The target is a YraN family protein from a Bacteroidota bacterium.

Target sequence: MGPYGEALAAAYLRTQGYRLLFQNWRSGPHEIDLIAWHQGELAFIEVRTVSAHAPSPPETSIGPSKQAALHRAIQHFLQENPAYSALPARIDIVAIRLTHPPEVVLLPDAFR

Starting nanobody, numbered sequentially along the chain: EVQLVESGGGLVQAGGSLRLSCVASGIGANIDDTAWYRQPPGNERDWVATIAGSRIKYADSVKGRFTVSRDNAKNTLYLQMNSLEPEDTATYYCWDFEDQIWGQGTLVTVSS

Co-folded model of the target and the binder:
Amino acid sequence: MGPYGEALAAAYLRTQGYRLLFQNWRSGPHEIDLIAWHQGELAFIEVRTVSAHAPSPPETSIGPSKQAALHRAIQHFLQENPAYSALPARIDIVAIRLTHPPEVVLLPDAFR
Amino acid sequence: EVQLVESGGGLVQAGGSLRLSCVASGIGANIDDTAWYRQPPGNERDWVATIAGSRIKYADSVKGRFTVSRDNAKNTLYLQMNSLEPEDTATYYCWDFEDQIWGQGTLVTVSS
């Protein structure tokens, strides 16, 4: 489920002009699903998948604890990768409902 | 296709200065979001500096000695290197975040 959902998100984002930099970046307790360059910004991307039985469209909301964990992961990424620290950055959500064909919703700049 | 070409490398005595250039060419080429890296002989590439919009960041090892500047009319990024030391000996590369490409590199040798 996770690797399939991330692969779908990666393929979809490429069609949207995203240039993928990292997939499944991990360091210690920190994880970021996808990191890309898009329209002059560094995009940190959280991928969500839901079953075909879930309501349409797939929900893009992320709870406060996941938002906080993602912010901590991003700060850690920038500390380890200072070359990227001057770049403007945002957080994007890709929500995927696992229908045939998959229903994909991209929410750029979802939260700060 | 976008290409980056570095130039200005050469042999210089310790304490000397050099100015490197990175020229971006091709349709859609720019140097808006670009980094300098260097690869010492037998070592990995190390980050030197990033310029993104009006923001500039430097690696600690070069702060105060190296200065990045940009000439948008010529699509050229510069690296002014002062107070050169033997440990600055490396092949210097520029990296374009938009197209995710490297230049071919220019060799800087600092003799004692």
């Amino acid at each position: 489920m996770g690797p399939y959902g991330e692969a779908l998100a990666a393929a979809y984002l490429r069609t949207q002009g995203y240039r993928l930099l990292f997939q499944n970046w991990r360091s210690g307790p920190h994880e970021i699903d996808l990191i890309a360059w898009h329209q002059g910004e560094l995009a940190f991307i959280e991928v969500r998948t839901v079953s075909a039985h879930a309501p349409s469209p797939p929900e893009t909301s992320i709870g406060p604890s996941k938002q906080a964990a993602l912010h901590r992961a991003i700060q850690h990424f920038l500390q380890e990768n200072p070359a990227y620290s001057a770049l403007p950055a945002r957080i994007d959500i890709v929500a995927i409902r696992l229908t045939h064909p998959p229903e994909v919703v991209l929410l750029p700049d979802a939260f700060r | 296709e976008v290409q980056l070409v570095e130039s200005g490398g050469g042999l210089v005595q310790a304490g000397g200065s050099l100015r490197l250039s990175c020229v971006a060419s091709g349709i859609g080429a720019n140097i808006d979001d670009t980094a300098w890296y260097r690869q010492p002989p037998g070592n990995e590439r190390d980050w030197v500096a990033t310029i993104a919009g009006s923001r500039i960041k430097y690696a600690d090892s070069v702060k105060g000695r190296f200065t990045v500047s940009r000439d948008n009319a010529k699509n050229t990024l510069y690296l002014q290197m002062n107070s050169l030391e033997p440990e600055d000996t490396a092949t210097y590369y520029c990296w374009d975040f938009e197209d995710q490409i490297w230049g071919q590199g220019t060799l800087v040798t600092v003799s004692s």

Every structure and binding outcome here is computed, not measured.

What happens if the binder changes I to T at position 56 and Q to V at position 100? I56 has no steady target contact, while Q100, in CDR3, hydrogen-bonds to the backbone of target R19 and rests against L21. The design comes out behind the starting nanobody in the prediction. It has no reliable pose, but valine's inability to make that hydrogen bond may contribute.

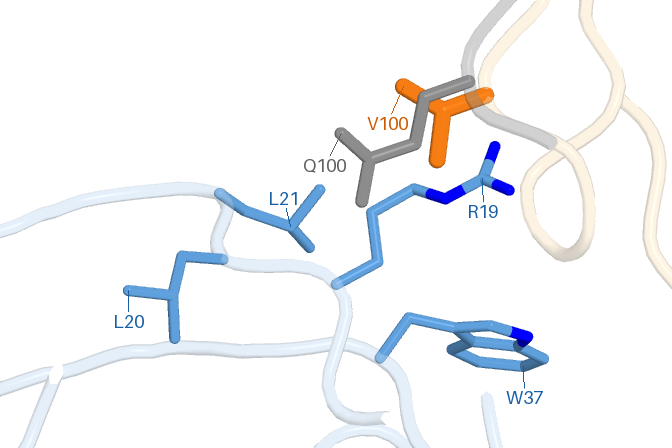
Q to V at position 100, with the old side chain gray, the new one orange, and target R19, L20, L21 and W37 blue. Each close-up shows one of several predicted models, with close polar atoms joined by dashes; only those that persist from model to model count as bonds in the text.

How about F to Y at position 97, where the CDR3 ring sits against target W37, Y84 and L87? Predicted affinity decreases. No dependable pose emerges, and a plausible reason is that this hydrophobic patch accommodates an added hydroxyl poorly.

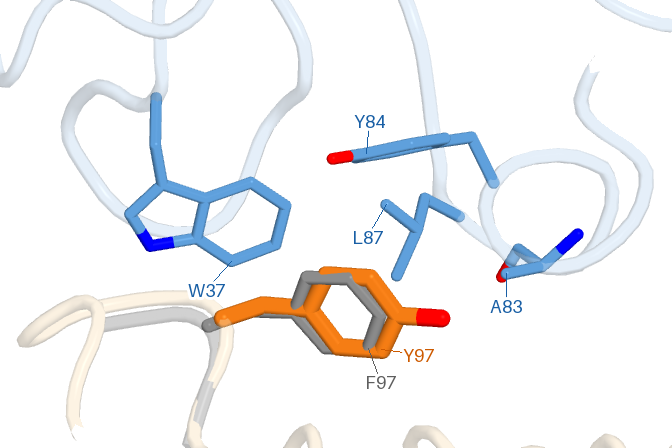
F to Y at position 97, overlaid on the earlier pose beside target W37, Y84 and L87.

What if F to Y at position 97 comes with K to L at position 57, a CDR2 residue touching target A86? This design falls far behind in the prediction, with its placement uncertain. Since it fares worse than the tyrosine alone, the leucine probably adds a cost.

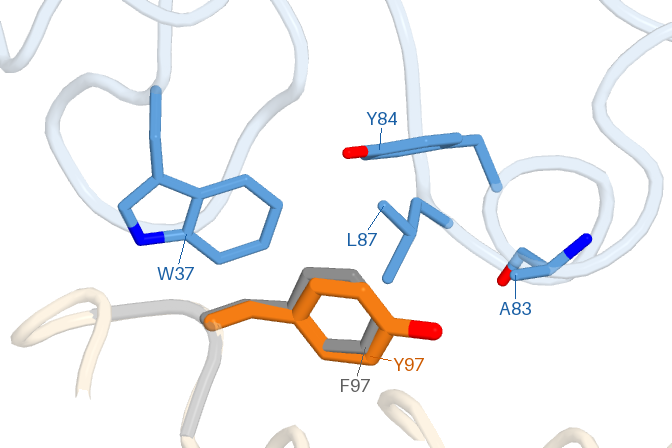
F to Y at position 97, superimposed on the earlier pose near target W37, A83, Y84 and L87.

What follows from D to T at position 33 and K to F at position 57? D33, in CDR1, lies against target W37, and K57 against A86. The predicted effect is negative. Without a trustworthy pose, contacts cannot tell us which change is responsible.

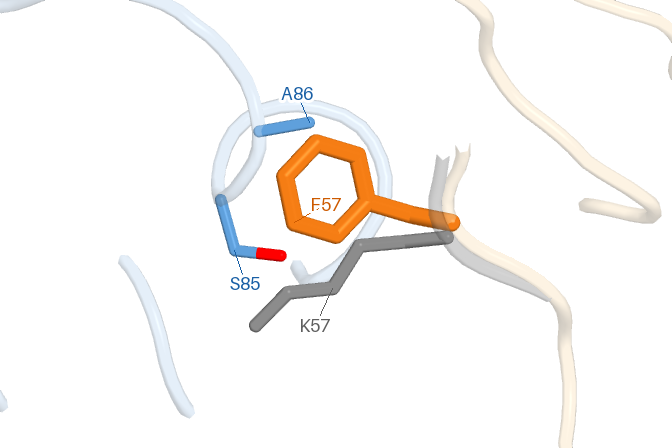
K to F at position 57, laid onto the earlier pose beside target S85 and A86.

And R to F at position 55 with F to M at position 97? R55, in CDR2, touches target A86 and hydrogen-bonds to its backbone; F97 meets W37, Y84 and L87. Predicted affinity decreases sharply, and no clear pose forms. Losing either the hydrogen-bond donor at 55 or the flat ring at 97 could account for it.

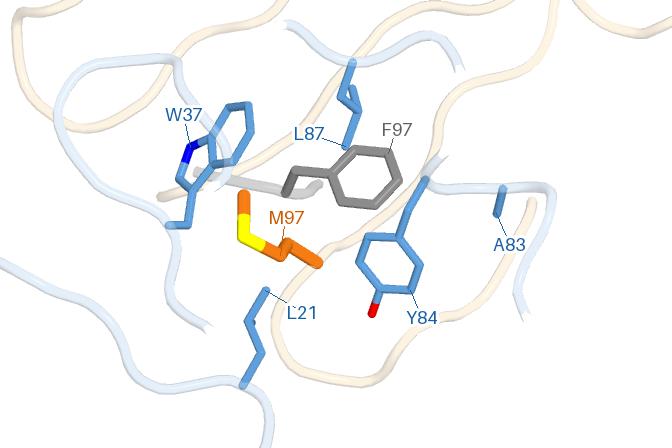
F to M at position 97, with target W37, Y84 and L87.

Within CDR1, what do N to S at position 30 and D to H at position 33 do? N30 has no lasting contact, and D33 leans on target W37. The modelled interface improves, and this design becomes the incumbent. S30 still makes no steady contact, while H33 touches both W37 and L87. A ring may suit that nonpolar surface better than a carboxylate, though the two changes are not tested separately.

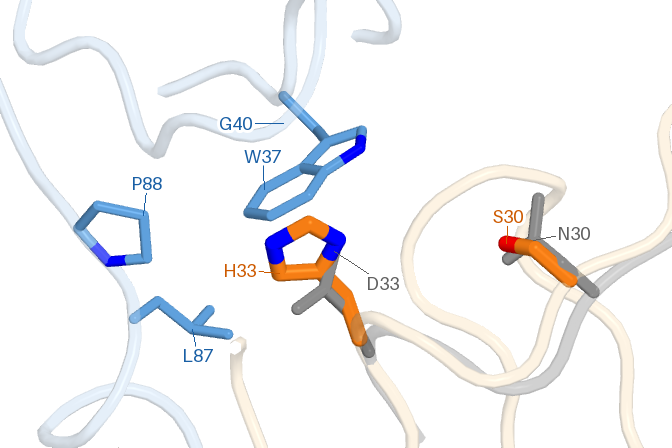
D to H at position 33 and N to S at position 30, with target W37, G40, L87 and P88.

What about T to Y at position 50, where the CDR2 threonine hydrogen-bonds to the backbone of target A83 and touches A86? The predicted effect is strongly negative. The binder cannot be placed with confidence; tyrosine is probably too long to put its hydroxyl where threonine's sits.

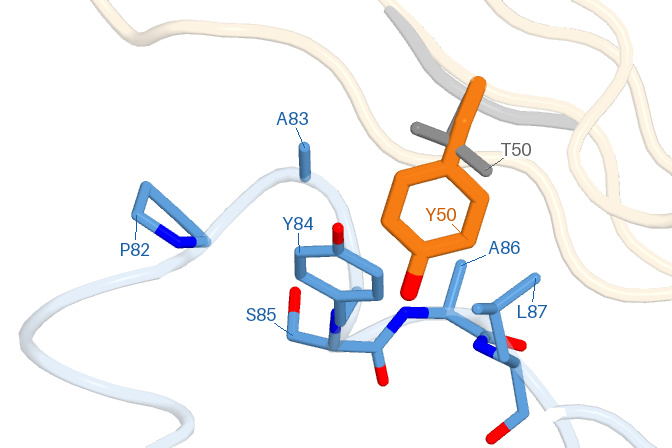
T to Y at position 50, overlaid on the earlier pose along target P82 to L87.

In CDR3, E98 lies against target W37 and hydrogen-bonds to it, so what does E to D at position 98 bring? The design comes out ahead in the prediction, and the change is kept. D98 retains the hydrogen bond. The backbone of binder F97 now also bonds to W37, binder D99 gains a backbone hydrogen bond with target R19, and H33 reaches target P88. The shorter side chain seems to let the loop settle closer.

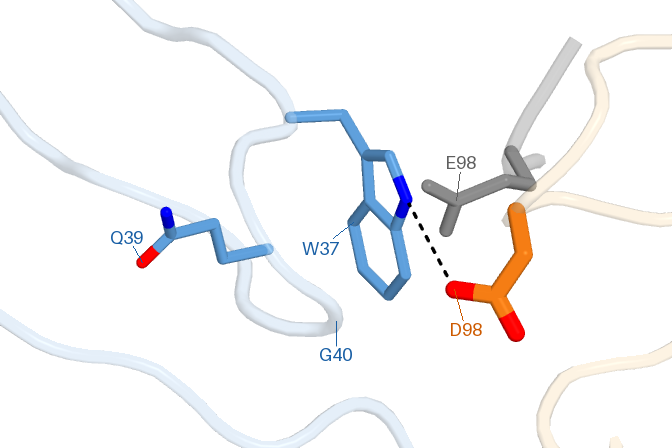
E to D at position 98, beside target W37, Q39 and G40.

How do T to S at position 34 and A to S at position 52 fare? T34, in CDR1, has no stable contact, and A52, in CDR2, touches target L87. Predicted affinity increases, so both serines join the incumbent. S34 likewise lacks a stable contact, S52 still touches L87, and binder H33 loses a contact with target G40. These contacts do not explain the gain.

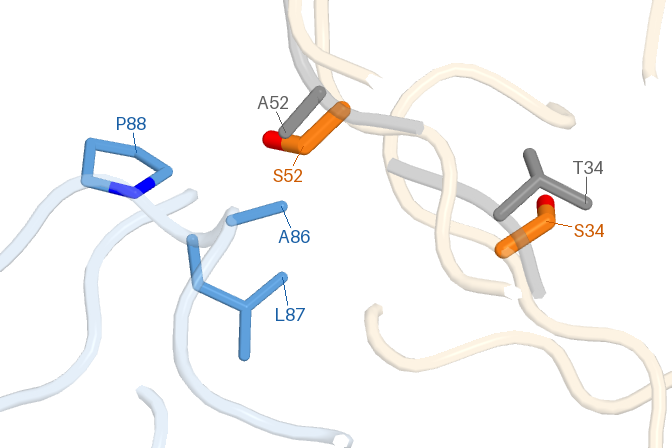
A to S at position 52 and T to S at position 34, with target A86, L87 and P88.

What of F to S at position 97 with D to N at position 98? Both old residues hydrogen-bond to target W37, F97 through its backbone, and its ring covers W37, Y84 and L87. The design lands far behind the incumbent in the prediction, with no reliable pose. Removing the ring likely costs hydrophobic packing, although the lost charge may matter too.

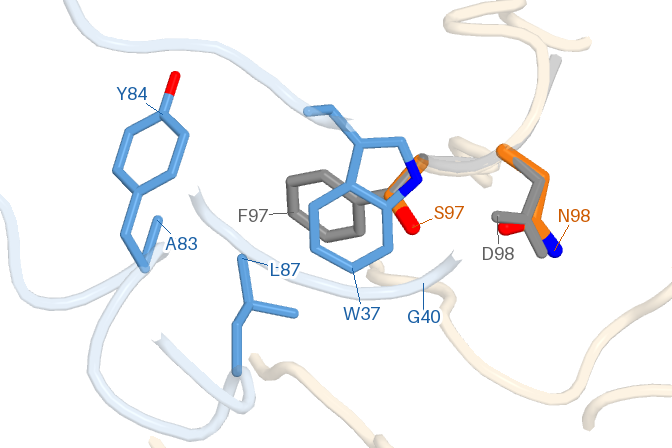
F to S at position 97 and D to N at position 98, on the earlier pose near target W37, Y84 and L87.

What comes of D to Y at position 32 and S to A at position 52? D32, in CDR1, makes no regular contact, while S52 meets target L87. The modelled interface deteriorates greatly. Y32 finds no steady partner, A52 keeps L87, and binder H33 regains target G40. Such small shifts leave the size of the loss unexplained.

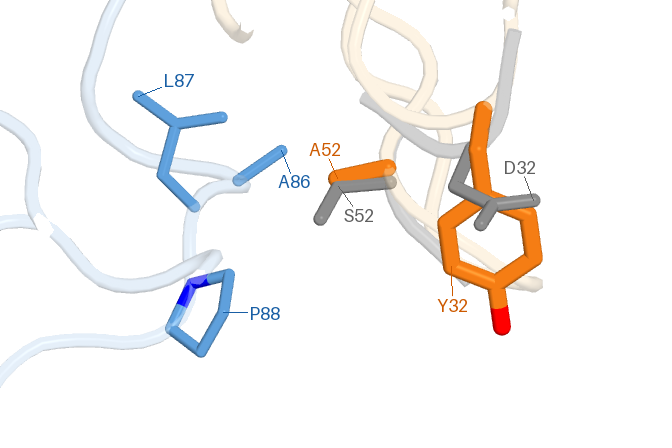
S to A at position 52 and D to Y at position 32, with target A86, L87 and P88.

How does D to Y at position 98 play out, replacing the aspartate bonded to target W37? Predicted affinity decreases steeply. Y98 rests on W37 without that bond and makes a backbone hydrogen bond with R19. Binder Q100 picks up target L21, but F97 loses its backbone bond to W37. The bulky ring appears to shift the loop, giving up more than it gains.

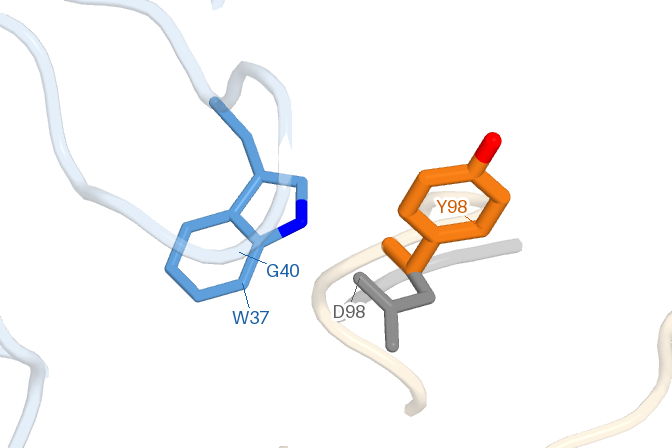
D to Y at position 98, beside target W37 and G40.

What if we pair R to G at position 55, which touches target A86, with D to R at position 98, which bonds to W37? The predicted effect is heavily negative, and the pose is unresolved. Glycine removes a packing side chain, while arginine adds length and reverses the charge; either could be responsible.

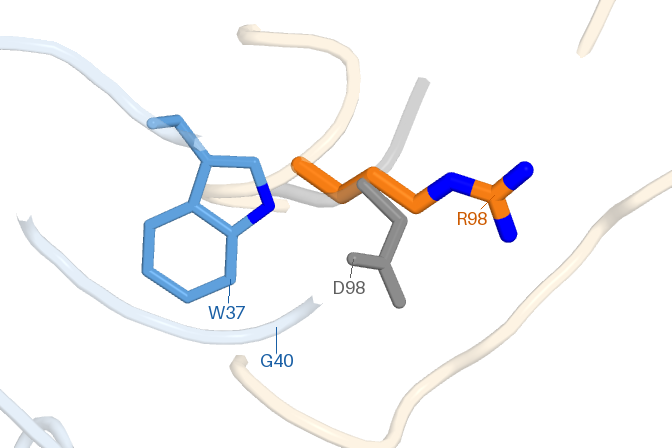
D to R at position 98, near target W37 and G40.

Where do H to Y at position 33 and S to A at position 52 lead? H33 contacts target W37 and P88, and S52 contacts L87. This design comes out far behind in the prediction. Y33 keeps both partners and adds G40, and A52 stays on L87, but binder T50 stops packing against target A86. The larger ring may displace CDR2, yet both designs that restore A52 fare badly, so tyrosine cannot be singled out.

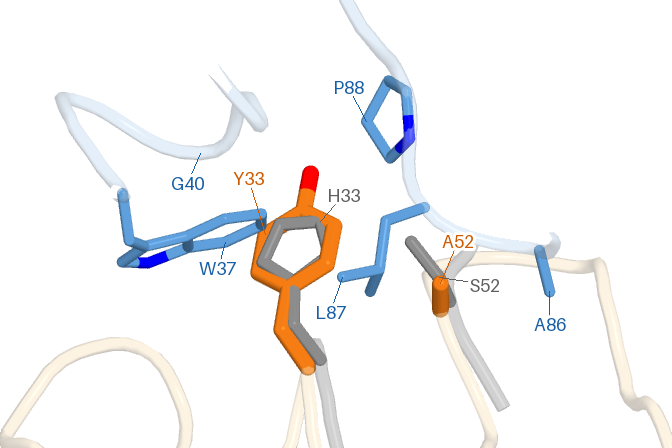
H to Y at position 33 and S to A at position 52, with target W37, G40, L87 and P88.

And D to S at position 98, exchanging the carboxylate that bonds to target W37 for a hydroxyl? The modelled interface deteriorates. S98 only grazes R19 and W37, suggesting that serine holds the hydrogen bond less dependably.

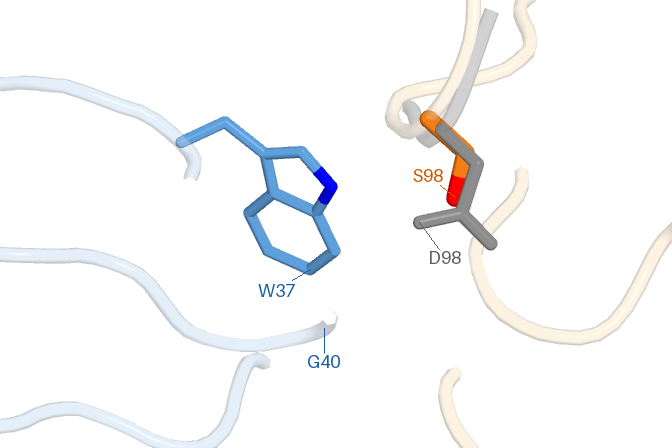
D to S at position 98, beside target W37 and G40.

What happens when R to G at position 55 accompanies D to S at position 98, altering the residues that meet target A86 and W37? Predicted affinity decreases by a wide margin. Here S98 does bond to W37, but binder F97 loses its backbone bond there, and G55 scarcely reaches A86. The drop exceeds that for serine alone, which suggests that R55 contributes through packing or by steadying its loop.

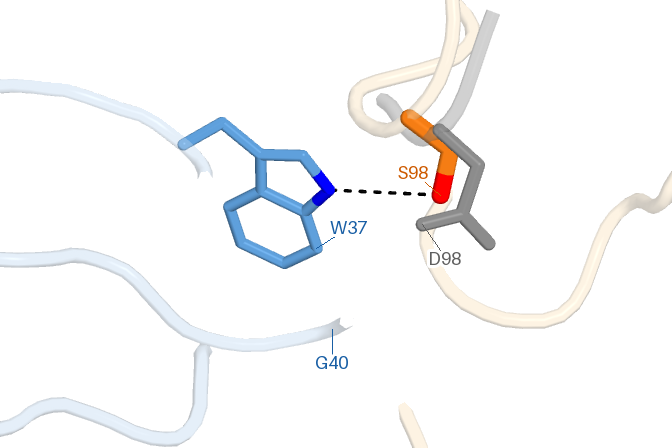
D to S at position 98, shown with target W37 and G40.

What does K to S at position 57 do, given that the incumbent's lysine only brushes target P82, S85 and A86? The predicted effect is about neutral, and the incumbent stays. S57 skims the same residues, so the long, charged side chain probably adds little.

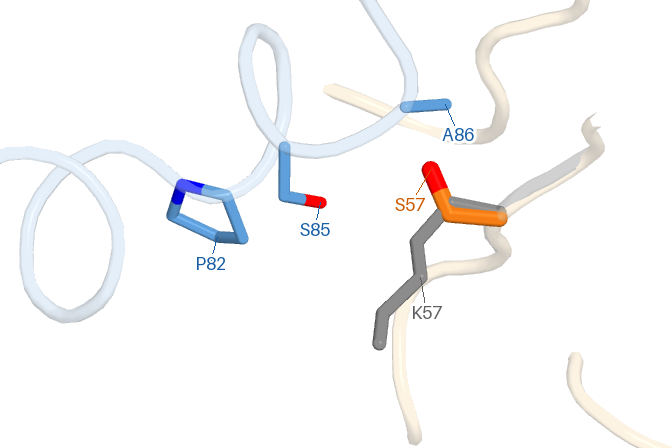
K to S at position 57, near target P82, S85 and A86.

The best design therefore carries N to S at position 30, D to H at position 33, T to S at position 34, A to S at position 52 and E to D at position 98. It comes out far ahead of the start in the prediction, with moderate confidence in its modelled interface.

Final sequence: EVQLVESGGGLVQAGGSLRLSCVASGIGASIDHSAWYRQPPGNERDWVATISGSRIKYADSVKGRFTVSRDNAKNTLYLQMNSLEPEDTATYYCWDFDDQIWGQGTLVTVSS

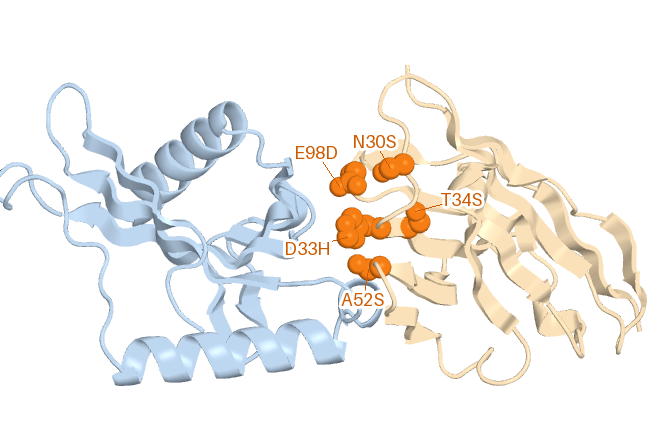
The final complex, with the target pale blue, the binder pale orange, and side chains that differ from the start as orange spheres.

So what does this target want? The predictions favor a binder that surrounds target W37: phenylalanine at 97, whose ring also meets Y84 and L87; a short hydrogen-bonding aspartate at 98; and histidine at 33, which arrived alongside S30. Along the target's P82 to L87 stretch, they favor keeping the binder's aromatic framework residue W47, never varied here, a compact hydrogen-bonding threonine at 50, arginine at 55, and serine at 52 together with S34. Binder Q100 extends the interface to target R19.

The predictions argue against tyrosine at 50, 97 or 98 and serine at 98. Less directly, they also discourage glycine at 55 and large hydrophobic residues at 57, where a small polar one is tolerated.